# A nanobody against a GlnR/MerR family regulator

The site on this GlnR/MerR family transcription regulator from Listeriaceae mixes greasy helical surface with asparagines and charged side chains. A binder has to cover the hydrocarbon without stranding polar groups away from water. Every structure and outcome here comes from computation, not from an assay.

Target sequence: MYRIGEFAEMTGLTKETLRYYAQIELLTPVFVEPRNKYSYYDNNSFLVARLLVYLRRFDFSIQEMLMVVHDRSLDELEEILKEKKVALRQQIVDTEAIISEIDGFLEMEE

Starting nanobody: QVQLVESGGGLVQPGRSLRLSCAASGYTSNFLLVAWYRQAPGKQRELVASILFFGFTSYADSVKGRFTISRDNGKNTVYLQMNSLKPEDTAVYYCNVGEKRYWGQGTQVTVSS

Folding the sequences together gives this model.
């Protein structure tokens, strides 16, 4: 079992993020000690946290992450992943267009 | 609704191997996390190994390098390959799928010289 400080170091999540995830039931402690209010996480918590870090990197919203954790539909997860991939490809196209506009401005420099 | 059947337990000598199976039936949802737990007599149930639907795995320190959790192509069966078994691995092994309320009946593993 891991306390929230150790778990934050293991996952790369801040304690603030972990408290927020517990509040919205995205990732909750497996045990809260009644006497000292310490929150404990386990290796299952770590696997879920690791997944959530990847989903945030892929630009999943909180609502999308809640659906993945609670809905358990792999077909919907795959569709969301495809949509995120398309959005990322569009961002590349948009960024390349901006670079080209900058090049045009630089060519006008005189 | 969800029925879990553990199998593959038995009596073996130290150093031998066993392969446990956890088959889920009755409801064919894709489970986010599947875990193996074990409970020795008079002890608390402890987490042994876990697998996420993307194939991420985690193991208790006491079994790392000896046990391997895996999932079949149908995603209805999860396996625990237990190699280099020790007397301290003696326990009833349980699988748990999805939420904590879905438990199997358990399968006894006894490692005795």
């Amino acid at each position: 079992m891991y306390r929230i400080g150790e778990f934050a170091e293991m996952t790369g999540l801040t304690k603030e993020t972990l408290r927020y995830y517990a509040q919205i039931e995205l990732l909750t402690p497996v045990f809260v000690e009644p006497r000292n209010k310490y929150s404990y996480y386990d290796n299952n918590s770590f696997l879920v946290a690791r997944l959530l870090v990847y989903l945030r990197r892929f630009d999943f919203s909180i609502q999308e992450m809640l659906m993945v954790v609670h809905d358990r539909s792999l077909d919907e997860l795959e569709e969301i992943l495809k949509e995120k991939k398309v959005a990322l490809r569009q961002q590349i196209v948009d960024t390349e267009a901006i670079i080209s506009e900058i090049d045009g401005f630089l060519e006008m420099e005189e | 609704q969800v029925q879990l059947v553990e199998s593959g337990g038995g009596l073996v000598q130290p150093g031998r191997s066993l392969r446990l199976s956890c088959a889920a039936s009755g409801y064919t949802s894709n489970f986010l996390l599947v875990a193996w737990y074990r409970q020795a007599p008079g002890k608390q149930r402890e987490l042994v190994a876990s697998i996420l639907f993307f194939g991420f795995t985690s193991y208790a320190d006491s079994v790392k390098g000896r046990f391997t959790i895996s999932r079949d192509n149908g995603k209805n069966t999860v396996y625990l390959q237990m190699n280099s078994l020790k007397p301290e691995d003696t326990a009833v092994y349980y699988c748990n799928v999805g939420e904590k309320r879905y438990w199997g009946q358990g399968t006894q593993v006894t490692v005795s010289s």

Numbering runs sequentially along each chain, not by an antibody scheme. Each candidate is built on, and compared with, the parent sequence, the best design up to that point.

## Candidate 1

Three replacements come together: F to W at position 31, L to R at 33 and L to F at 52. Binder F31 grazes target R72, L33 rests on target N44 and L47, and L52 also contacts that leucine. In silico, affinity falls far below the parent's, and the variant has no reliable pose. A buried charge or extra bulk could be responsible, but the replacements cannot be separated.

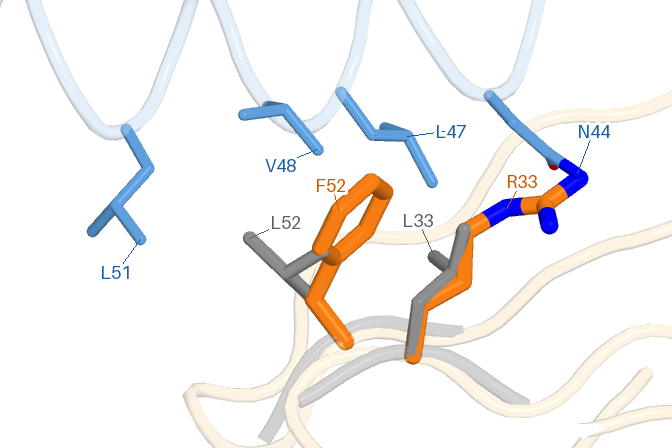
L to R at 33 and L to F at 52, laid onto the parent's pose near target N44, L47, V48 and L51, with old side chains gray, new ones orange and target residues blue. Only one of the repeated predictions is pictured each time, with dashes for its possible hydrogen bonds; the discussion ignores those that don't recur across predictions.

## Candidate 2

The replacement is F to W at position 56, in CDR2, where the phenyl ring lies against target R50 and Y54. It produces tighter predicted binding. The indole keeps both contacts and reaches target L51, so the gain probably comes from covering more nonpolar surface. W56 enters the parent sequence.

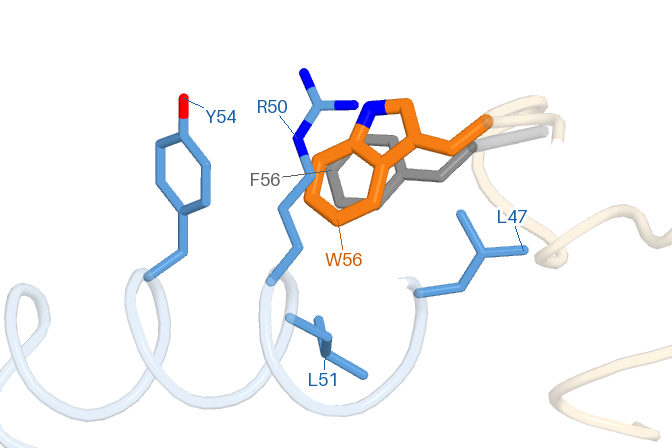
F to W at 56, with target L47, R50, L51 and Y54.

## Candidate 3

Here S becomes I at position 58, a CDR2 serine touching target L47. This yields a looser binder in the model. Isoleucine keeps that contact and also presses on target N43, whose polar amide may be poorly served by branched hydrocarbon.

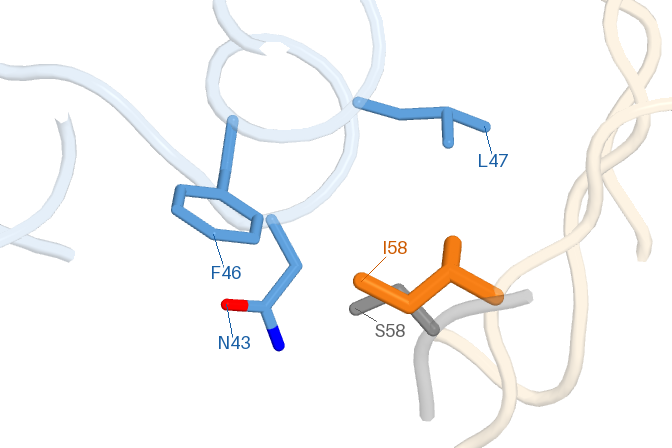
S to I at 58, with target N43, F46 and L47.

## Candidate 4

The replacement is F to D at position 53, whose ring sits on target L74 and L77. The variant is predicted to be a far worse binder than the parent, and cannot be placed with confidence. A carboxylate is costly to strip of water, and two leucines would offer nothing in return.

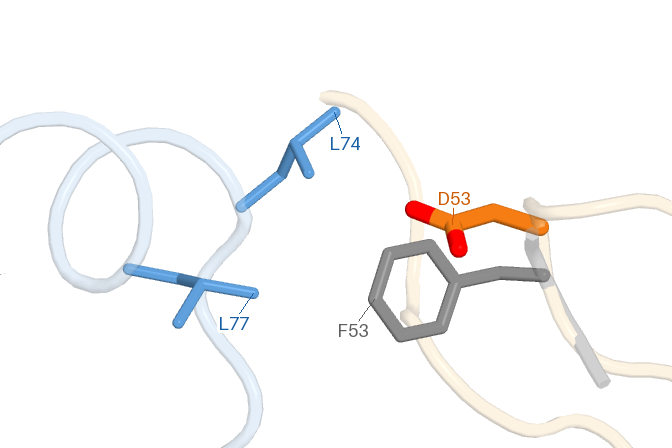
F to D at 53, with target L74 and L77.

## Candidate 5

This candidate combines L to N at position 33, W to F at 56 and E to Q at 99. Binder L33 contacts target N44 and L47, W56 covers target R50, L51 and Y54, and E99 in CDR3 forms a salt bridge with target R72. Computed affinity declines sharply, and no dependable pose emerges. Nonpolar surface and a charge are removed together, so no single replacement can be blamed.

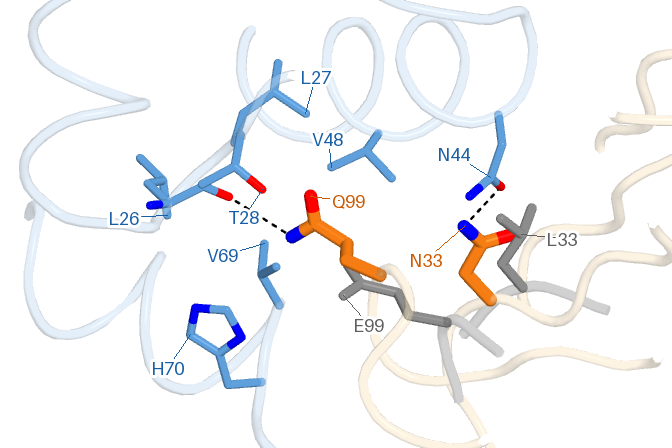
E to Q at 99 and L to N at 33, with target residues including N44, V48, V69 and H70.

## Candidate 6

E becomes D at position 99, shortening the acid that pairs with target R72. Predicted binding is about equivalent to the parent's. Aspartate only brushes the arginine and the salt bridge is gone, which suggests that this ion pair contributes little. The parent keeps E99.

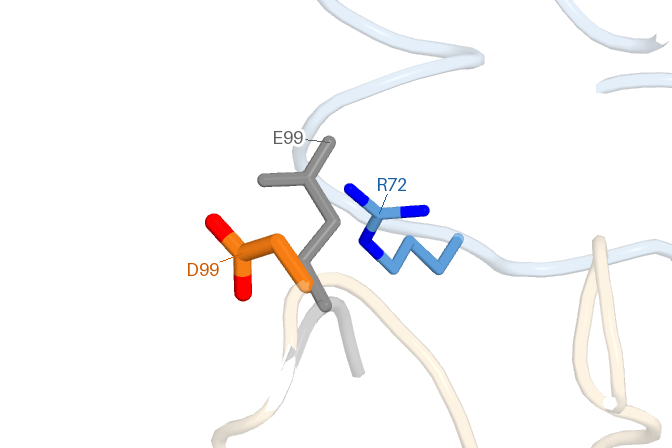
E to D at 99, with target R72.

## Candidate 7

The replacement is F to A at position 53, removing the ring from target L74 and L77. It yields a tighter binder in the model. Alanine scarcely reaches either leucine, while neighboring binder F54 trades its contact with target L51 for one with L81. The ring is evidently dispensable, and removing it may let CDR2 settle better. Aspartate's penalty here therefore seems to reflect charge more than lost bulk. A53 is carried forward.

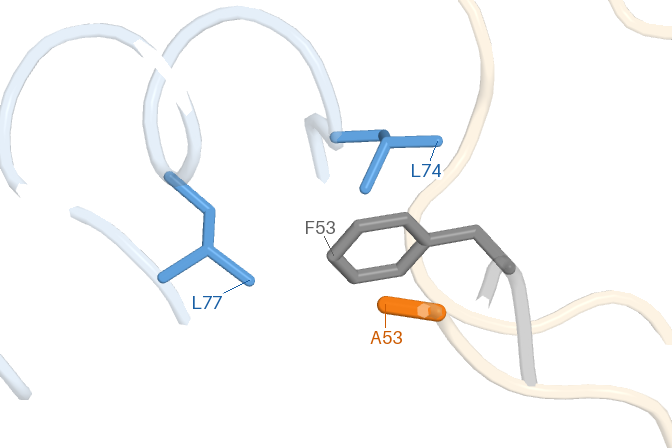
F to A at 53, with target L74 and L77.

## Candidate 8

S becomes V at position 58. In the current parent, this serine hydrogen-bonds to target N43 and touches target L47. The variant is predicted to be a worse binder. Valine contacts both residues but cannot make the hydrogen bond, and the binder's framework L47 loses contact with target N43. As with isoleucine, a branched nonpolar group seems ill suited beside this amide.

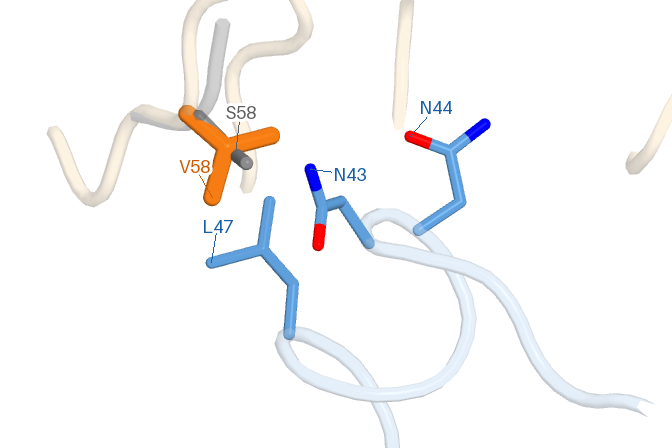
S to V at 58, with target N43, N44 and L47.

## Candidate 9

The replacement is L to H at position 32, in CDR1. The leucine lies against target L51 and R72, and its backbone hydrogen-bonds to that of R72. In silico, affinity drops steeply, with no trustworthy pose. A flat, polar imidazole is probably a poor substitute for leucine in this largely nonpolar setting.

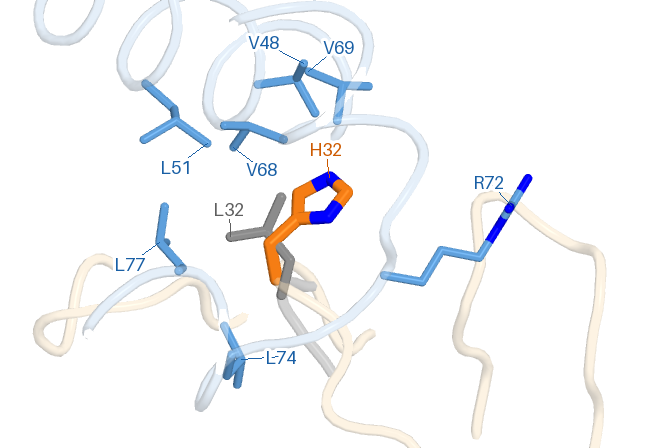
L to H at 32, with target residues including L51, V68, R72 and L77.

## Candidate 10

This candidate carries L to Y at position 32, W to H at 56 and E to W at 99. The original residues contact target L51 and R72, the R50/L51/Y54 patch, and R72, respectively. Together the replacements produce much looser predicted binding and no credible pose. A ring at 32 is again a suspect, though the other two changes could contribute.

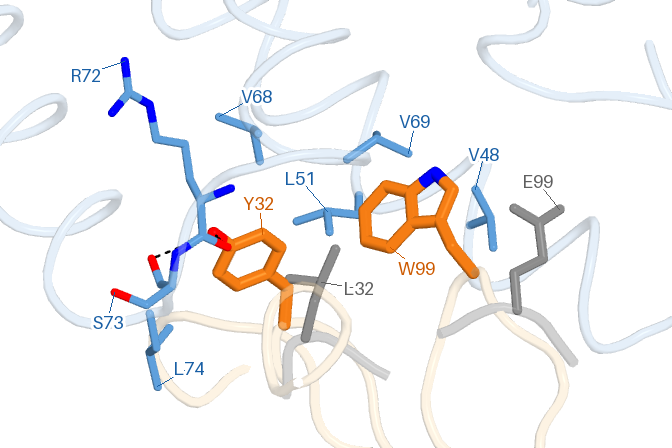
L to Y at 32 and E to W at 99, with target residues including L51, V69, R72 and L74.

## Candidate 11

G becomes I at position 98, a CDR3 glycine in only marginal contact with target R72. This yields a much looser binder in the model. The pose shifts, with isoleucine on target N44 and L47 and binder L33 reaching target V48 and L51. Binder L32 moves to target L74, losing L51 and R72 along with its backbone hydrogen bond. The original arrangement apparently has no room for so large a side chain.

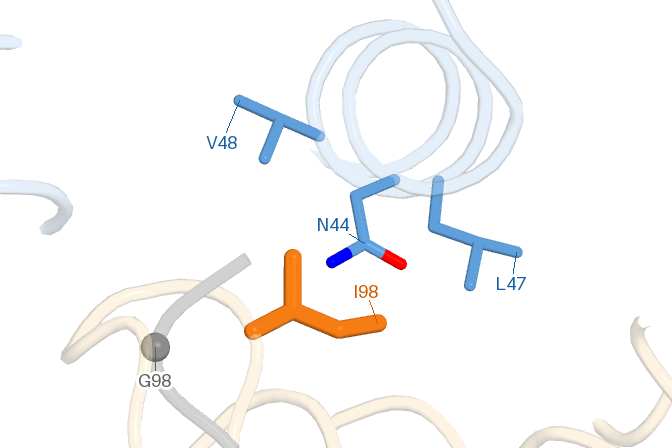
G to I at 98, with the parent laid onto the new pose beside target N44, L47 and V48.

## Candidate 12

The replacement is F to M at position 31, which skims target R72 and L74. The variant is predicted to bind about as well as the parent. Methionine is just as peripheral, which probably explains the indifference. Binder K75 gains contact with target L74 and a salt bridge to E78, without evident benefit. F31 stays.

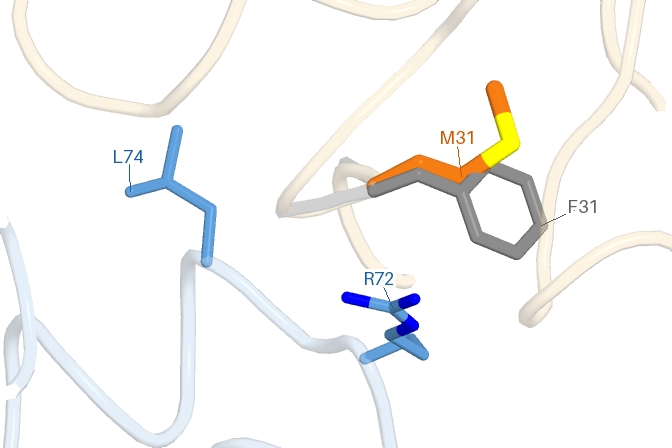
F to M at 31, with target R72 and L74.

## Candidate 13

S becomes V at position 50, where the hydroxyl hydrogen-bonds to target N44. Computed affinity falls far below the parent's, and the pose becomes uncertain. Valine probably deprives the amide of a partner while crowding it.

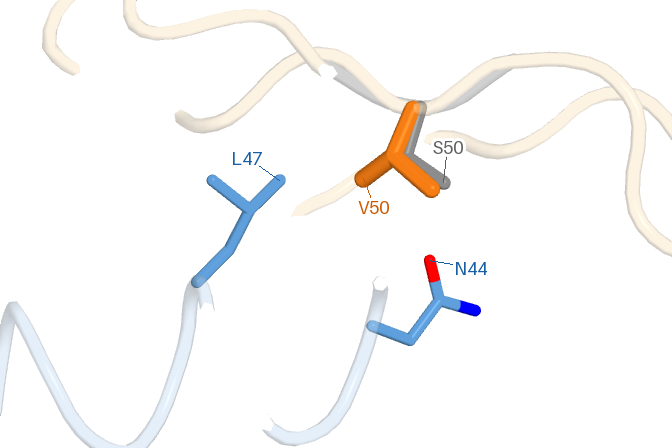
S to V at 50, laid onto the parent's pose beside target N44 and L47.

## Candidate 14

The replacement is L to I at position 52, which contacts target L47 and L51. It produces tighter predicted binding. Isoleucine keeps both and adds target V48. Binder F54 also picks up target L74 and E78, and the G98 backbone hydrogen-bonds to target R72. Since the two side chains are isomers, shape is the likely reason, with the earlier branch fitting this helix better. I52 joins the parent sequence.

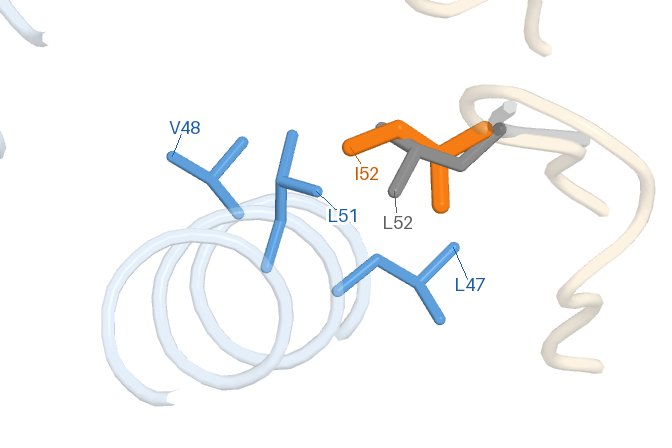
L to I at 52, with target L47, V48 and L51.

## Candidate 15

T becomes I at position 57, which makes only glancing contact with target L47. This yields a looser binder in the model. Isoleucine is no more engaged, yet the pose shifts. Binder L32 exchanges target L51 and R72 for L74 and L77, binder L33 gains target V69, and binder N30 stops packing against target L74. The local contacts do not explain the movement.

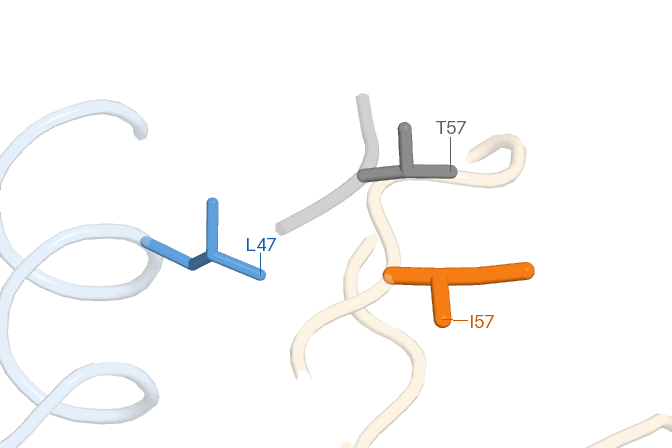
T to I at 57, with target L47.

## Candidate 16

This candidate combines N to S at position 30, S to I at 58 and E to Q at 99. Binder N30 rests on target L74 with a hydrogen bond between their backbones, S58 touches target L47, and E99 contacts target R72. The variant is predicted to be a far worse binder.

S30 preserves its contacts, I58 again meets target N43, and Q99 leaves R72 to graze target L26, T28, V48 and V69. Binder G98 loses its hydrogen bond to R72, and binder R101 approaches that like charge. I58 was unfavorable alone, and repulsion may add to the cost, but their shares are unresolved.

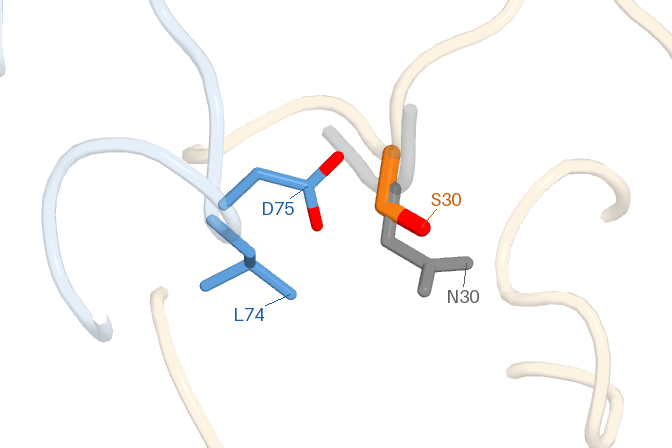
N to S at 30, with target L74 and D75.

## Candidate 17

The replacements are N to S at position 30, F to Y at 31 and W to F at 56. Binder N30 holds target L74, F31 skims target R72 and L74, and W56 covers target R50, L51 and Y54. In silico, affinity improves over the parent's, and all three are kept.

S30 and Y31 reproduce the old contacts, while F56 gives up L51. Binder F54 now reaches target L51, Y54 and F58, leaving L74 and E78, and the G98 hydrogen bond is lost. The smaller ring at 56 may make room for F54, but no replacement is isolated, and tryptophan was preferred in the earlier background.

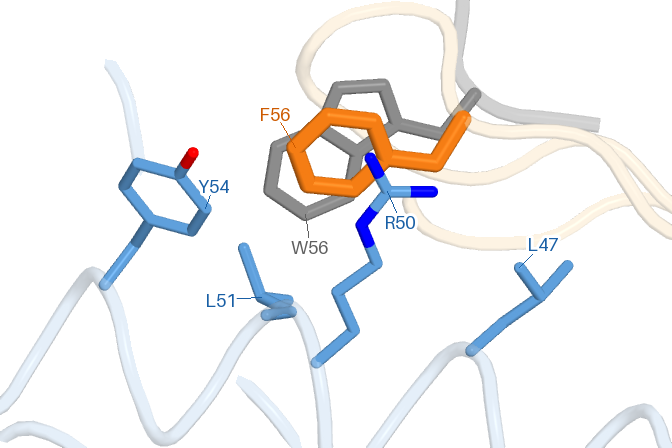
W to F at 56, with target L47, R50, L51 and Y54.

## What this target wants from a binder

Candidate 17 is the best design, with a confidently modelled interface and far better predicted binding than the start. It differs from the starting nanobody at S30, Y31, I52 and A53.

Final sequence: QVQLVESGGGLVQPGRSLRLSCAASGYTSSYLLVAWYRQAPGKQRELVASIIAFGFTSYADSVKGRFTISRDNGKNTVYLQMNSLKPEDTAVYYCNVGEKRYWGQGTQVTVSS

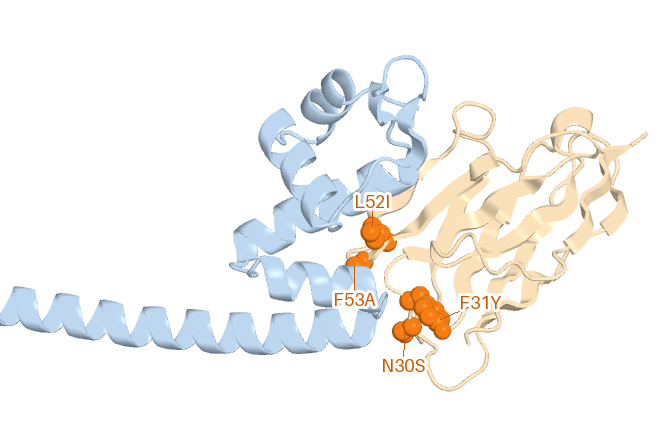
The whole final complex, with the target pale blue, the binder pale orange and side chains that differ from the start as orange spheres.

The predictions favor a closely fitted nonpolar center. Binder L32 lies against target L51, V68, R72 and L77, and binder I52 against target L47, V48 and L51. Binder F54, never replaced, covers target L51, Y54, L55, F58 and L81. Position 56 suits F or W against target R50 and Y54, apparently depending on its neighbors.

Around that center, they favor small hydroxyl side chains, with binder S50 bonding to target N44 (as framework Y37 also does) and binder S58 to target N43. The CDR1 backbone at 30 and 32 pairs with that of target L74 and R72. Alanine is preferred at binder position 53 and glycine at 98, while 31 tolerates methionine and 99 either acid.

The predictions argue against aspartate at 53, histidine at 32, branched hydrocarbon at 50 or 58, and isoleucine at 57 or 98. Polar replacements of binder L33 appear only in unfavorable combinations, so retaining that leucine is a cautious choice.